# Side-chain changes in a nanobody against a Mesorhizobium DUF47 family protein

The starting nanobody lay across an acidic, helical face of its target, a DUF47 family protein from Mesorhizobium, and also touched the target's N-terminal tail.

Target: MTKKDSSAARTRAISAAVRRFPQFELAIYRLMDRSESFRDMCEELADAEFALSKVDEIRLELREPRRVEWEELVDRLVDEVGAVLNTDAVRKSATTPWPPR

Starting nanobody: QVQLVESGGGLVQPGGSLRLSCAASGRSTRSIGMNWVRQPPGKGLEWVSGIYGPAGWTTYADSVEGRFTIIRDNDKKMVYLQMTSLKTEDTAVYYCAKGVSFGSVNGLDYEGQGTQVTVSS

Predicted starting complex, target first:
């Protein structure tokens, strides 16, 4: 049985990014359509957060090392997404006429 | 779009071996978690094995532990399932699936067509 709902994956990726960077919502939508690497990054963030939410299902003695591993991954992905969004904002300013012609 | 492509299935006799492969076409999906799930004839999906996180922690269903090995190669964007000591009960369509699980198919994403493994004398 093949799961074909790419709309659900896109929605989860967008939600994960917008939750962390609500000020960049329009840029997130644009980059989701234009950048394969940005899509991958936001999907990874959504997946890492989901994994962290399930960490309590692990055996008690292993739970804390896995929580730390997932927390560190989430932190790195948030930093990477933020860097892309900030770089995009600078690039848009440099290439978009201002003030309007 | 993320696409997972399974291959390596075939017809083998009981006691035989196979290696299944999963390729992520044009995307990297494996740092979080990858899994093998299977669908035996006339049955629902069941989880087989997973490899999770940057450290690559592995887990296996009781029915395959000791016989199957999940392997991840991040450089080649590949995940493998090395299957040995195959039994007729291992007959199924095998899918690779993205996500983290501990014995359940719930919350896993799978998009490929799967690869058929048939174990028959």
């Amino acid at each position: 049985m093949t799961k074909k709902d790419s709309s659900a994956a896109r929605t989860r990726a967008i939600s994960a990014a917008v939750r962390r960077f609500p000020q960049f919502e329009l840029a997130i939508y644009r980059l989701m359509d234009r950048s394969e690497s940005f899509r991958d990054m936001c999907e990874e963030l959504a997946d890492a957060e989901f994994a962290l939410s399930k960490v309590d299902e692990i055996r008690l003695e292993l739970r804390e090392p896995r929580r730390v591993e997932w927390e560190e991954l989430v932190d790195r992905l948030v930093d990477e997404v933020g860097a892309v969004l900030n770089t995009d904002a600078v690039r848009k300013s440099a290439t978009t006429p201002w003030p309007p012609r | 779009q993320v696409q997972l492509v399974e291959s390596g299935g075939g017809l083998v006799q009981p006691g035989g071996s196979l290696r299944l492969s999963c390729a992520a076409s044009g995307r990297s999906t494996r740092s979080i978690g990858m899994n093998w799930v299977r669908q035996p004839p006339g049955k629902g999906l069941e989880w087989v094995s997973g490899i999770y996180g940057p450290a690559g922690w592995t887990t296996y269903a009781d029915s395959v532990e000791g016989r199957f090995t999940i392997i991840r190669d991040n450089d080649k964007k590949m995940v493998y399932l090395q299957m040995t000591s195959l039994k007729t009960e291992d007959t199924a369509v095998y899918y690779c699936a993205k996500g983290v699980s501990f014995g359940s198919v719930n919350g896993l994403d799978y998009e490929g067509q799967g690869t058929q493994v048939t174990v028959s004398s």

Numbering is sequential along each chain and follows no antibody scheme. Binder I32 and V100 packed around target W70, while binder W57 and F102 met target I58. Binder S31 and K98 engaged the carboxylates of target E44 and D47, respectively.

All structures were computed, and every statement about binding is a prediction from a modelled interface, not a measurement. Each variant was built on and compared with the template, the best design up to that point.

## R27→G

Binder R27 rested against target D40. Removing its side chain was expected to leave affinity about the same, so the template stayed. Glycine made no lasting contact, but the pose shifted and binder R30 formed salt bridges with target E44 and E80, perhaps compensating.

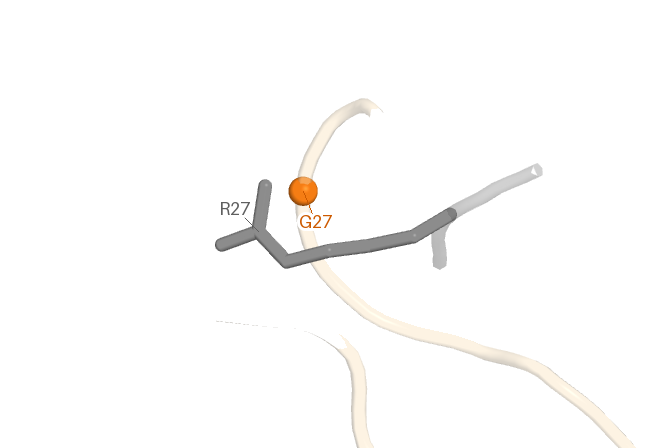
R27→G, with the old side chain in gray overlaid on the new pose and the new residue in orange; target residues, blue elsewhere, are too distant to draw. Dashes in these pictures mark polar contacts in a single prediction; a bond that most other predictions lack is treated as absent in the text.

## G53→E

Binder G53 only grazed target E69 and W70. Glutamate was expected to reduce affinity sharply, and no reliable pose emerged. It probably lacked room, and would also have placed a negative charge beside target E69.

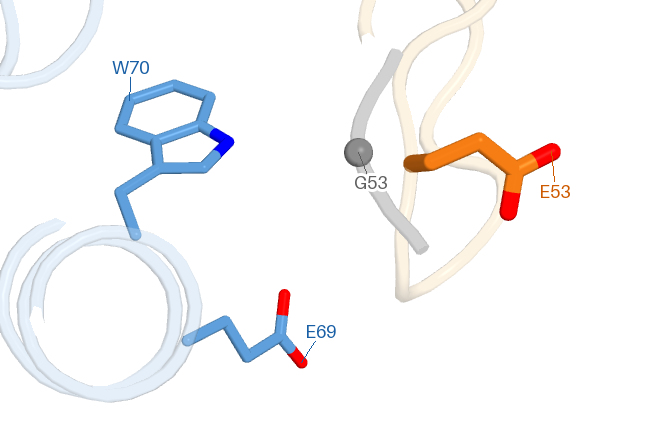
G53→E beside target E69 and W70.

## I32→H

Binder I32 sat among target E44, D47, A48, W70 and L73. With histidine, affinity was expected to fall. The variant could not be placed with confidence; a flat, polar ring may fit poorly where an aliphatic group had nestled.

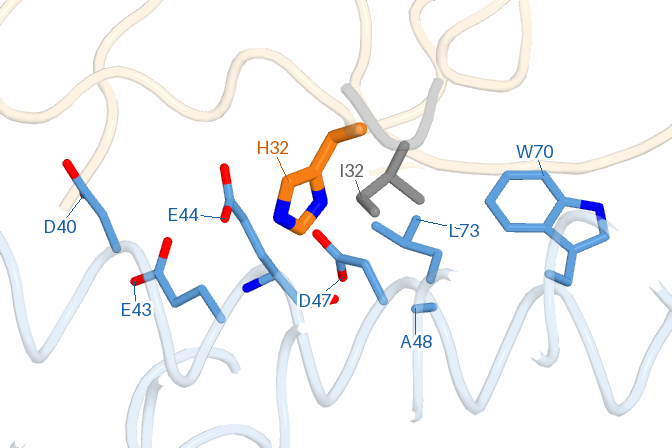
I32→H overlaid on the earlier pose, near target E44, D47, A48, W70 and L73.

## A55→G/V100→A

The backbone of binder A55 hydrogen-bonded to target E69, and binder V100 packed against target A51 and W70. Trimming both was expected to reduce affinity. G55 let go of E69 and A100 kept only W70, although binder F102 picked up A51. Either a looser loop or thinner packing could have been responsible.

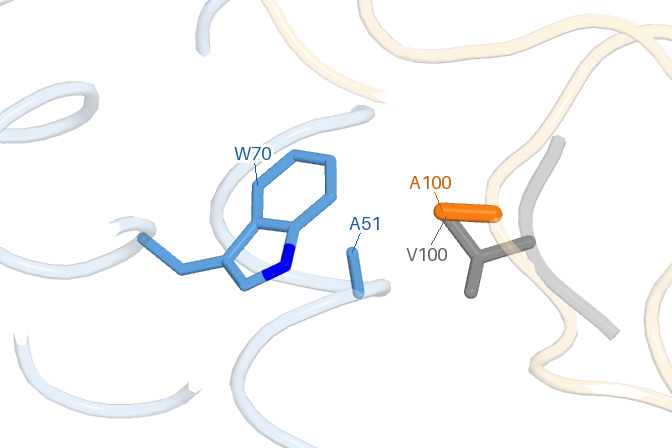
V100→A with target A51 and W70.

## G53→S/V100→N

Binder G53 lay just within reach of target E69 and W70, while binder V100 covered target A51 and W70. A large reduction in affinity was expected from this pair, and the binding pose was uncertain. Crowding at 53 and burial of a polar amide at 100 were both plausible causes, and could not be separated.

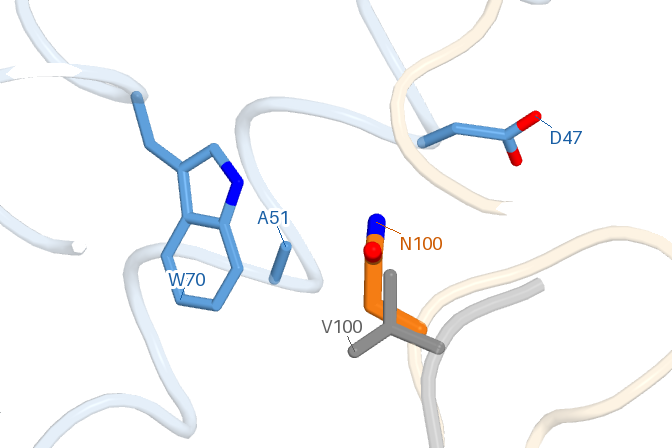
V100→N with target D47, A51 and W70.

## S28→T

Binder S28 brushed target E44. Threonine left the expected affinity essentially unchanged and was not kept. It found no steady partner. In a shifted pose, binder S31 lost its hydrogen bond to target E44 while binder Y52 gained packing on target W70, among other exchanges that may have cancelled out.

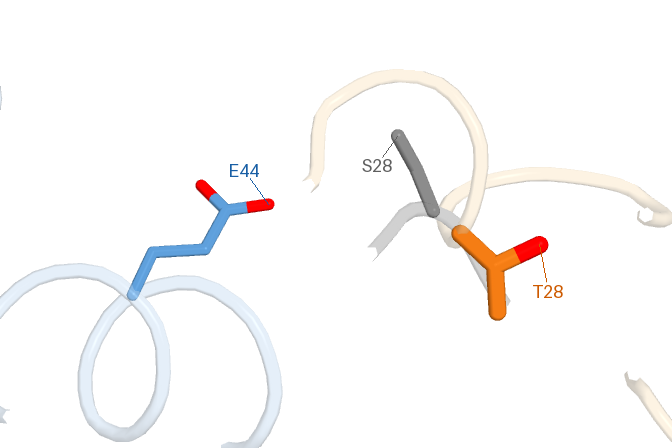
S28→T near target E44.

## R27→D

This change reversed the charge of binder R27, which leaned on target D40. Little difference in affinity was expected, and the template stood. Aspartate made no stable contact. As with glycine, the pose moved and binder R30 paired with target E44 and E80, suggesting that a neighbouring arginine could stand in on this template.

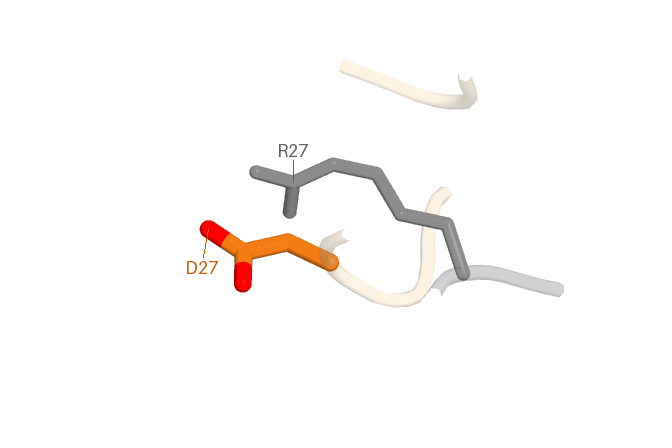
R27→D, with the old binder overlaid on the new pose and no target residue near enough to draw.

## G53→I

Isoleucine put a branched hydrocarbon where binder G53 skimmed target E69 and W70. It was expected to reduce affinity greatly, and gave no dependable pose. Since acidic and hydrophobic replacements fared alike, the position probably needed glycine's small size or backbone freedom.

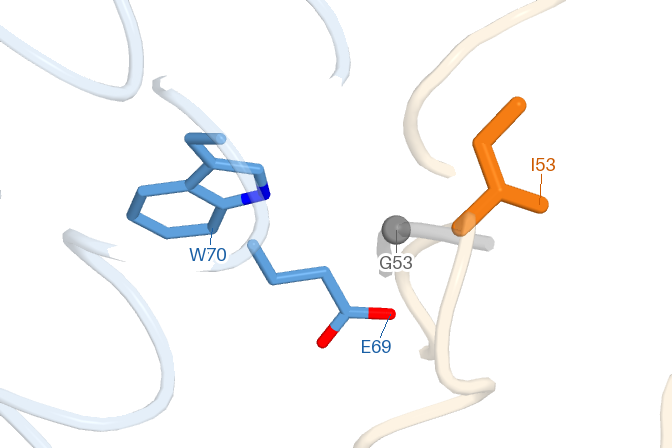
G53→I beside target E69 and W70.

## A55→S/D109→A

Binder A55 held target E69 through its backbone, and binder D109 formed a salt bridge with target R12. Together the changes were expected to enhance affinity, and this variant became the template.

S55 kept the backbone bond and added a side-chain hydrogen bond to E69. A109 gave up the salt bridge and only lightly touched target M1 and T2. Elsewhere, binder R27 and S31 gained backbone hydrogen bonds to target D40 and W70, respectively. The new hydroxyl may have helped, as may shedding a negative charge against an acidic target, but neither change was tried alone.

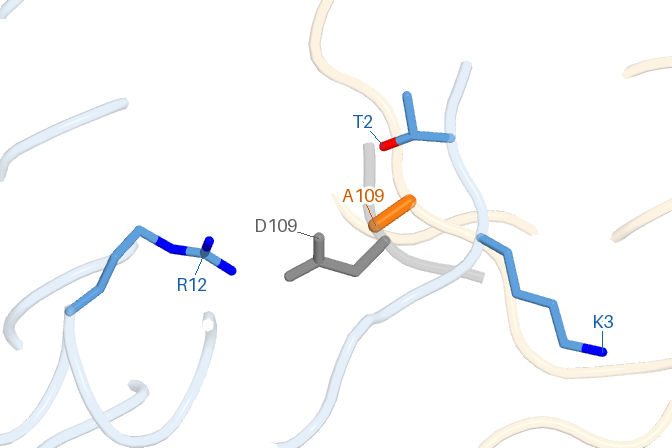
D109→A with target T2, K3 and R12.

## Y110→Q

Binder Y110 lay along target M1, T2 and K3, pairing its backbone with those of T2 and K4. Glutamine was expected to reduce affinity severely. The backbone bonds survived, but of the packing only M1 remained, and binder S28 lost target D47. The aromatic ring probably gave the tail a broad surface that a flexible amide could not.

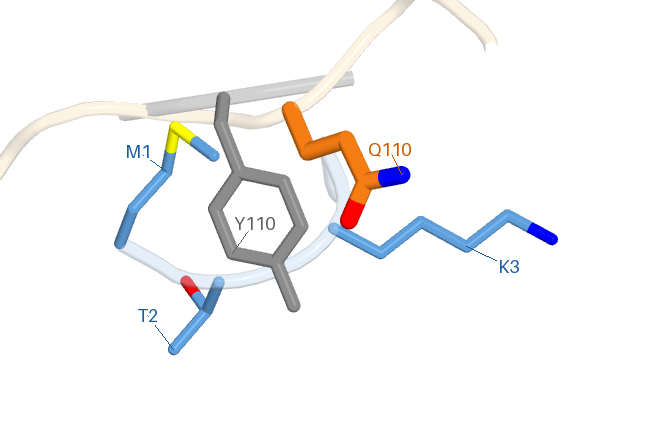
Y110→Q against target M1, T2 and K3.

## R27→H

In this template, binder R27 packed against target D40, M41 and E44 and formed salt bridges with E44 and E80, despite the nearby positive charge of target R76. Expected affinity dropped steeply with histidine. H27 held nothing steadily, and binder S28 and S31 lost hydrogen bonds. Binder R30 reached target E80, but apparently could no longer make up for an arginine that had become so well engaged.

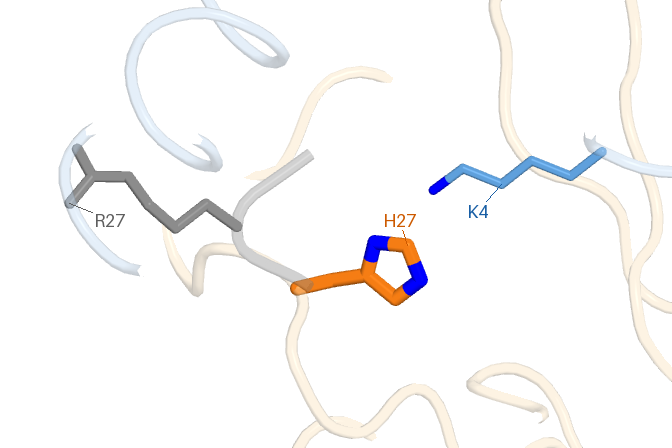
R27→H, with the old binder overlaid on the new pose and target K4 drawn.

## F102→Y

Binder F102 packed against target K54, E57 and I58. Adding a hydroxyl was expected to enhance affinity, and the change was carried forward. Y102 hydrogen-bonded to target W70 and the backbone of A51, while its ring lay against K54, V55 and I58. The gain likely came from anchoring an already buried ring to nearby polar groups.

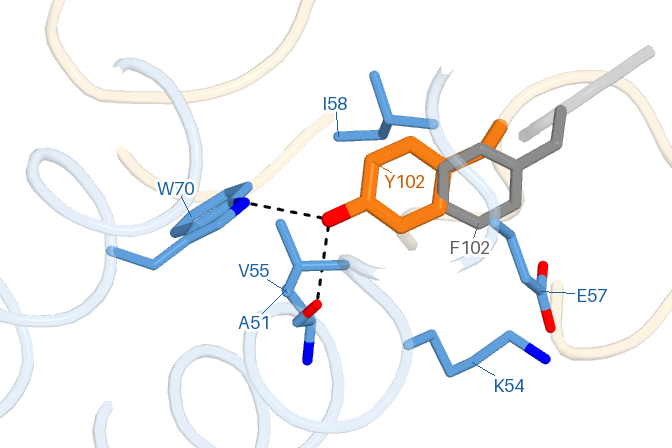
F102→Y among target A51, K54, V55, E57, I58 and W70.

## V100→I

Binder V100 sat against target A51 and W70. Enlarging it by one carbon was expected to reduce affinity. Isoleucine kept the same partners, so the local contacts did not explain the result. Binder K98 did lose a salt bridge to target E43, possibly through a small displacement.

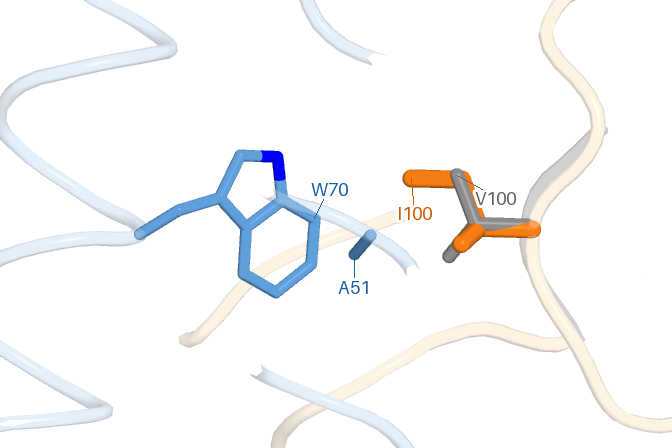
V100→I with target A51 and W70.

## R27→Y

Binder R27 still bridged target E44 and E80 and lay against D40 and M41. Tyrosine was expected to lower affinity. It made no persistent contact, and binder S31 lost its bond to E44, although binder S28 and R30 picked up E44 and E80, respectively. Like histidine, it presumably lacked the flexible reach and positive charge suited to this patch.

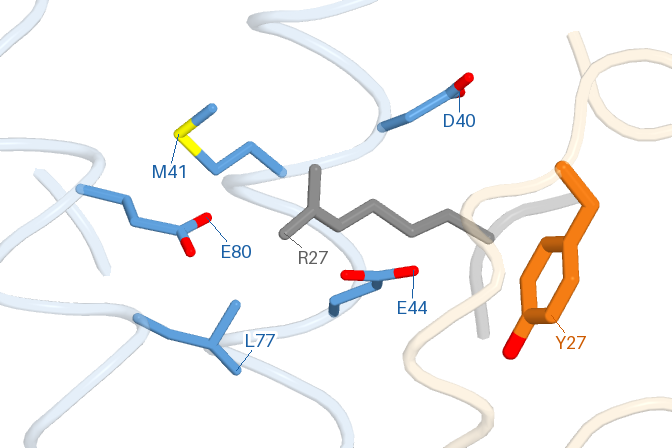
R27→Y near target D40, M41, E44, L77 and E80.

## I32→V

Binder I32 now touched target E44, D47, A48 and W70. Shortening it by one carbon was expected to enhance affinity, making this the new template. V32 kept all but E44, while binder R27 regained its backbone bond to target D40 and binder S28 packed against target D47. A smaller aliphatic group may have let the loop settle closer.

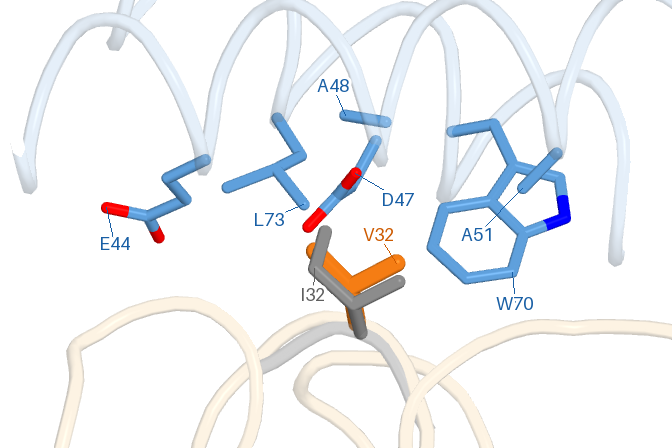
I32→V among target E44, D47, A48, A51, W70 and L73.

## Y102→V

Binder Y102 hydrogen-bonded to target A51 and W70 and packed against K54, V55, E57 and I58. Reduced affinity was expected with valine, which retained only E57 and I58. It was probably too short to span the site, and had no hydroxyl for the hydrogen bonds.

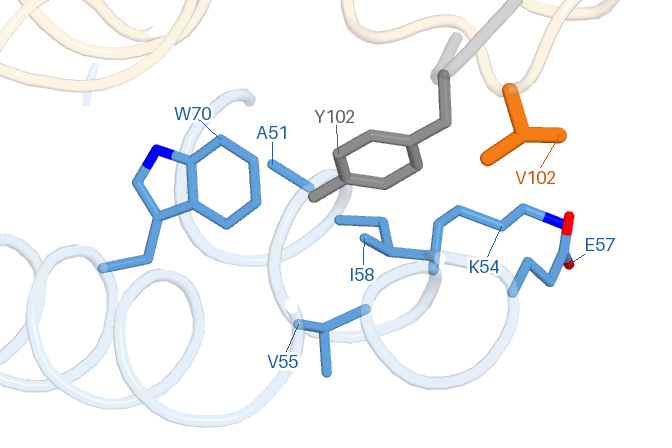
Y102→V with target A51, K54, V55, E57, I58 and W70.

## L108→A

Binder L108 packed against target M1 and paired its backbone with that of target T2. Alanine was expected to reduce affinity. Both interactions disappeared, suggesting that the leucine side chain had held the tail in position for backbone pairing.

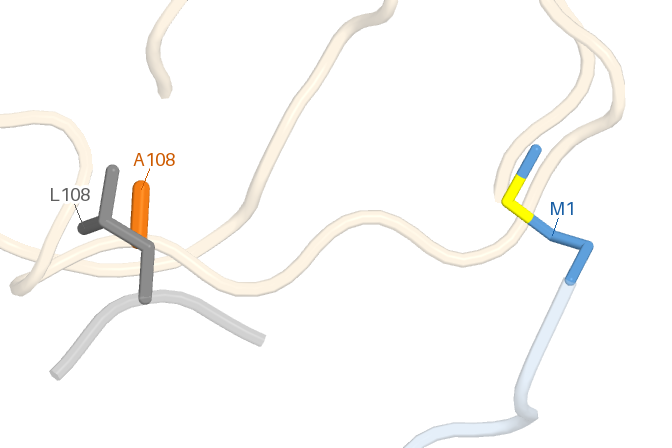
L108→A beside target M1.

## The final design and what the target wants

The best design carried I32→V/A55→S/F102→Y/D109→A. Its interface was predicted with confidence, and the changes together were expected to enhance affinity greatly over the start.

Final nanobody: QVQLVESGGGLVQPGGSLRLSCAASGRSTRSVGMNWVRQPPGKGLEWVSGIYGPSGWTTYADSVEGRFTIIRDNDKKMVYLQMTSLKTEDTAVYYCAKGVSYGSVNGLAYEGQGTQVTVSS

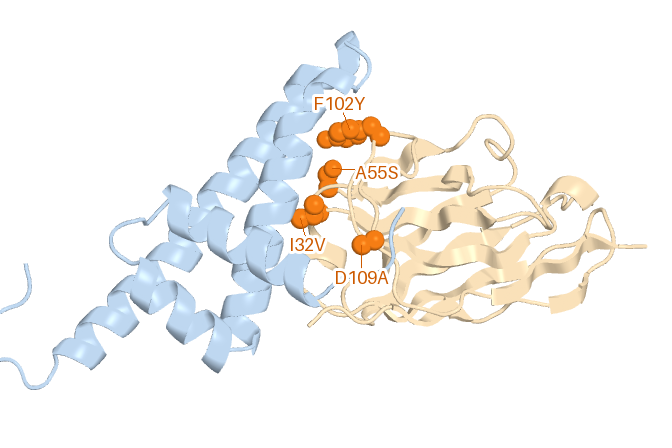
The final complex, with the target in pale blue, the binder in pale orange and side chains that differ from the start as orange spheres.

Around target W70, the predictions favored a close fit: valine at binder 32 and 100, glycine at 53, and at 102 a tyrosine able both to pack and to hydrogen-bond. On the acidic surface, they favored arginine at binder 27 once it bridged target E44 and E80, with binder S28, S31 and K98 supplying further polar contacts. Serine at binder 55 and alanine at 109 were favored as a pair. Against the target's tail, they preferred the large side chains of binder L108 and Y110 alongside the backbone pairing.

The predictions argued against adding a side chain at binder 53, placing histidine at 32, departing from valine at 100, swapping the engaged arginine at 27 for a ring, or cutting back the side chains at 102, 108 and 110.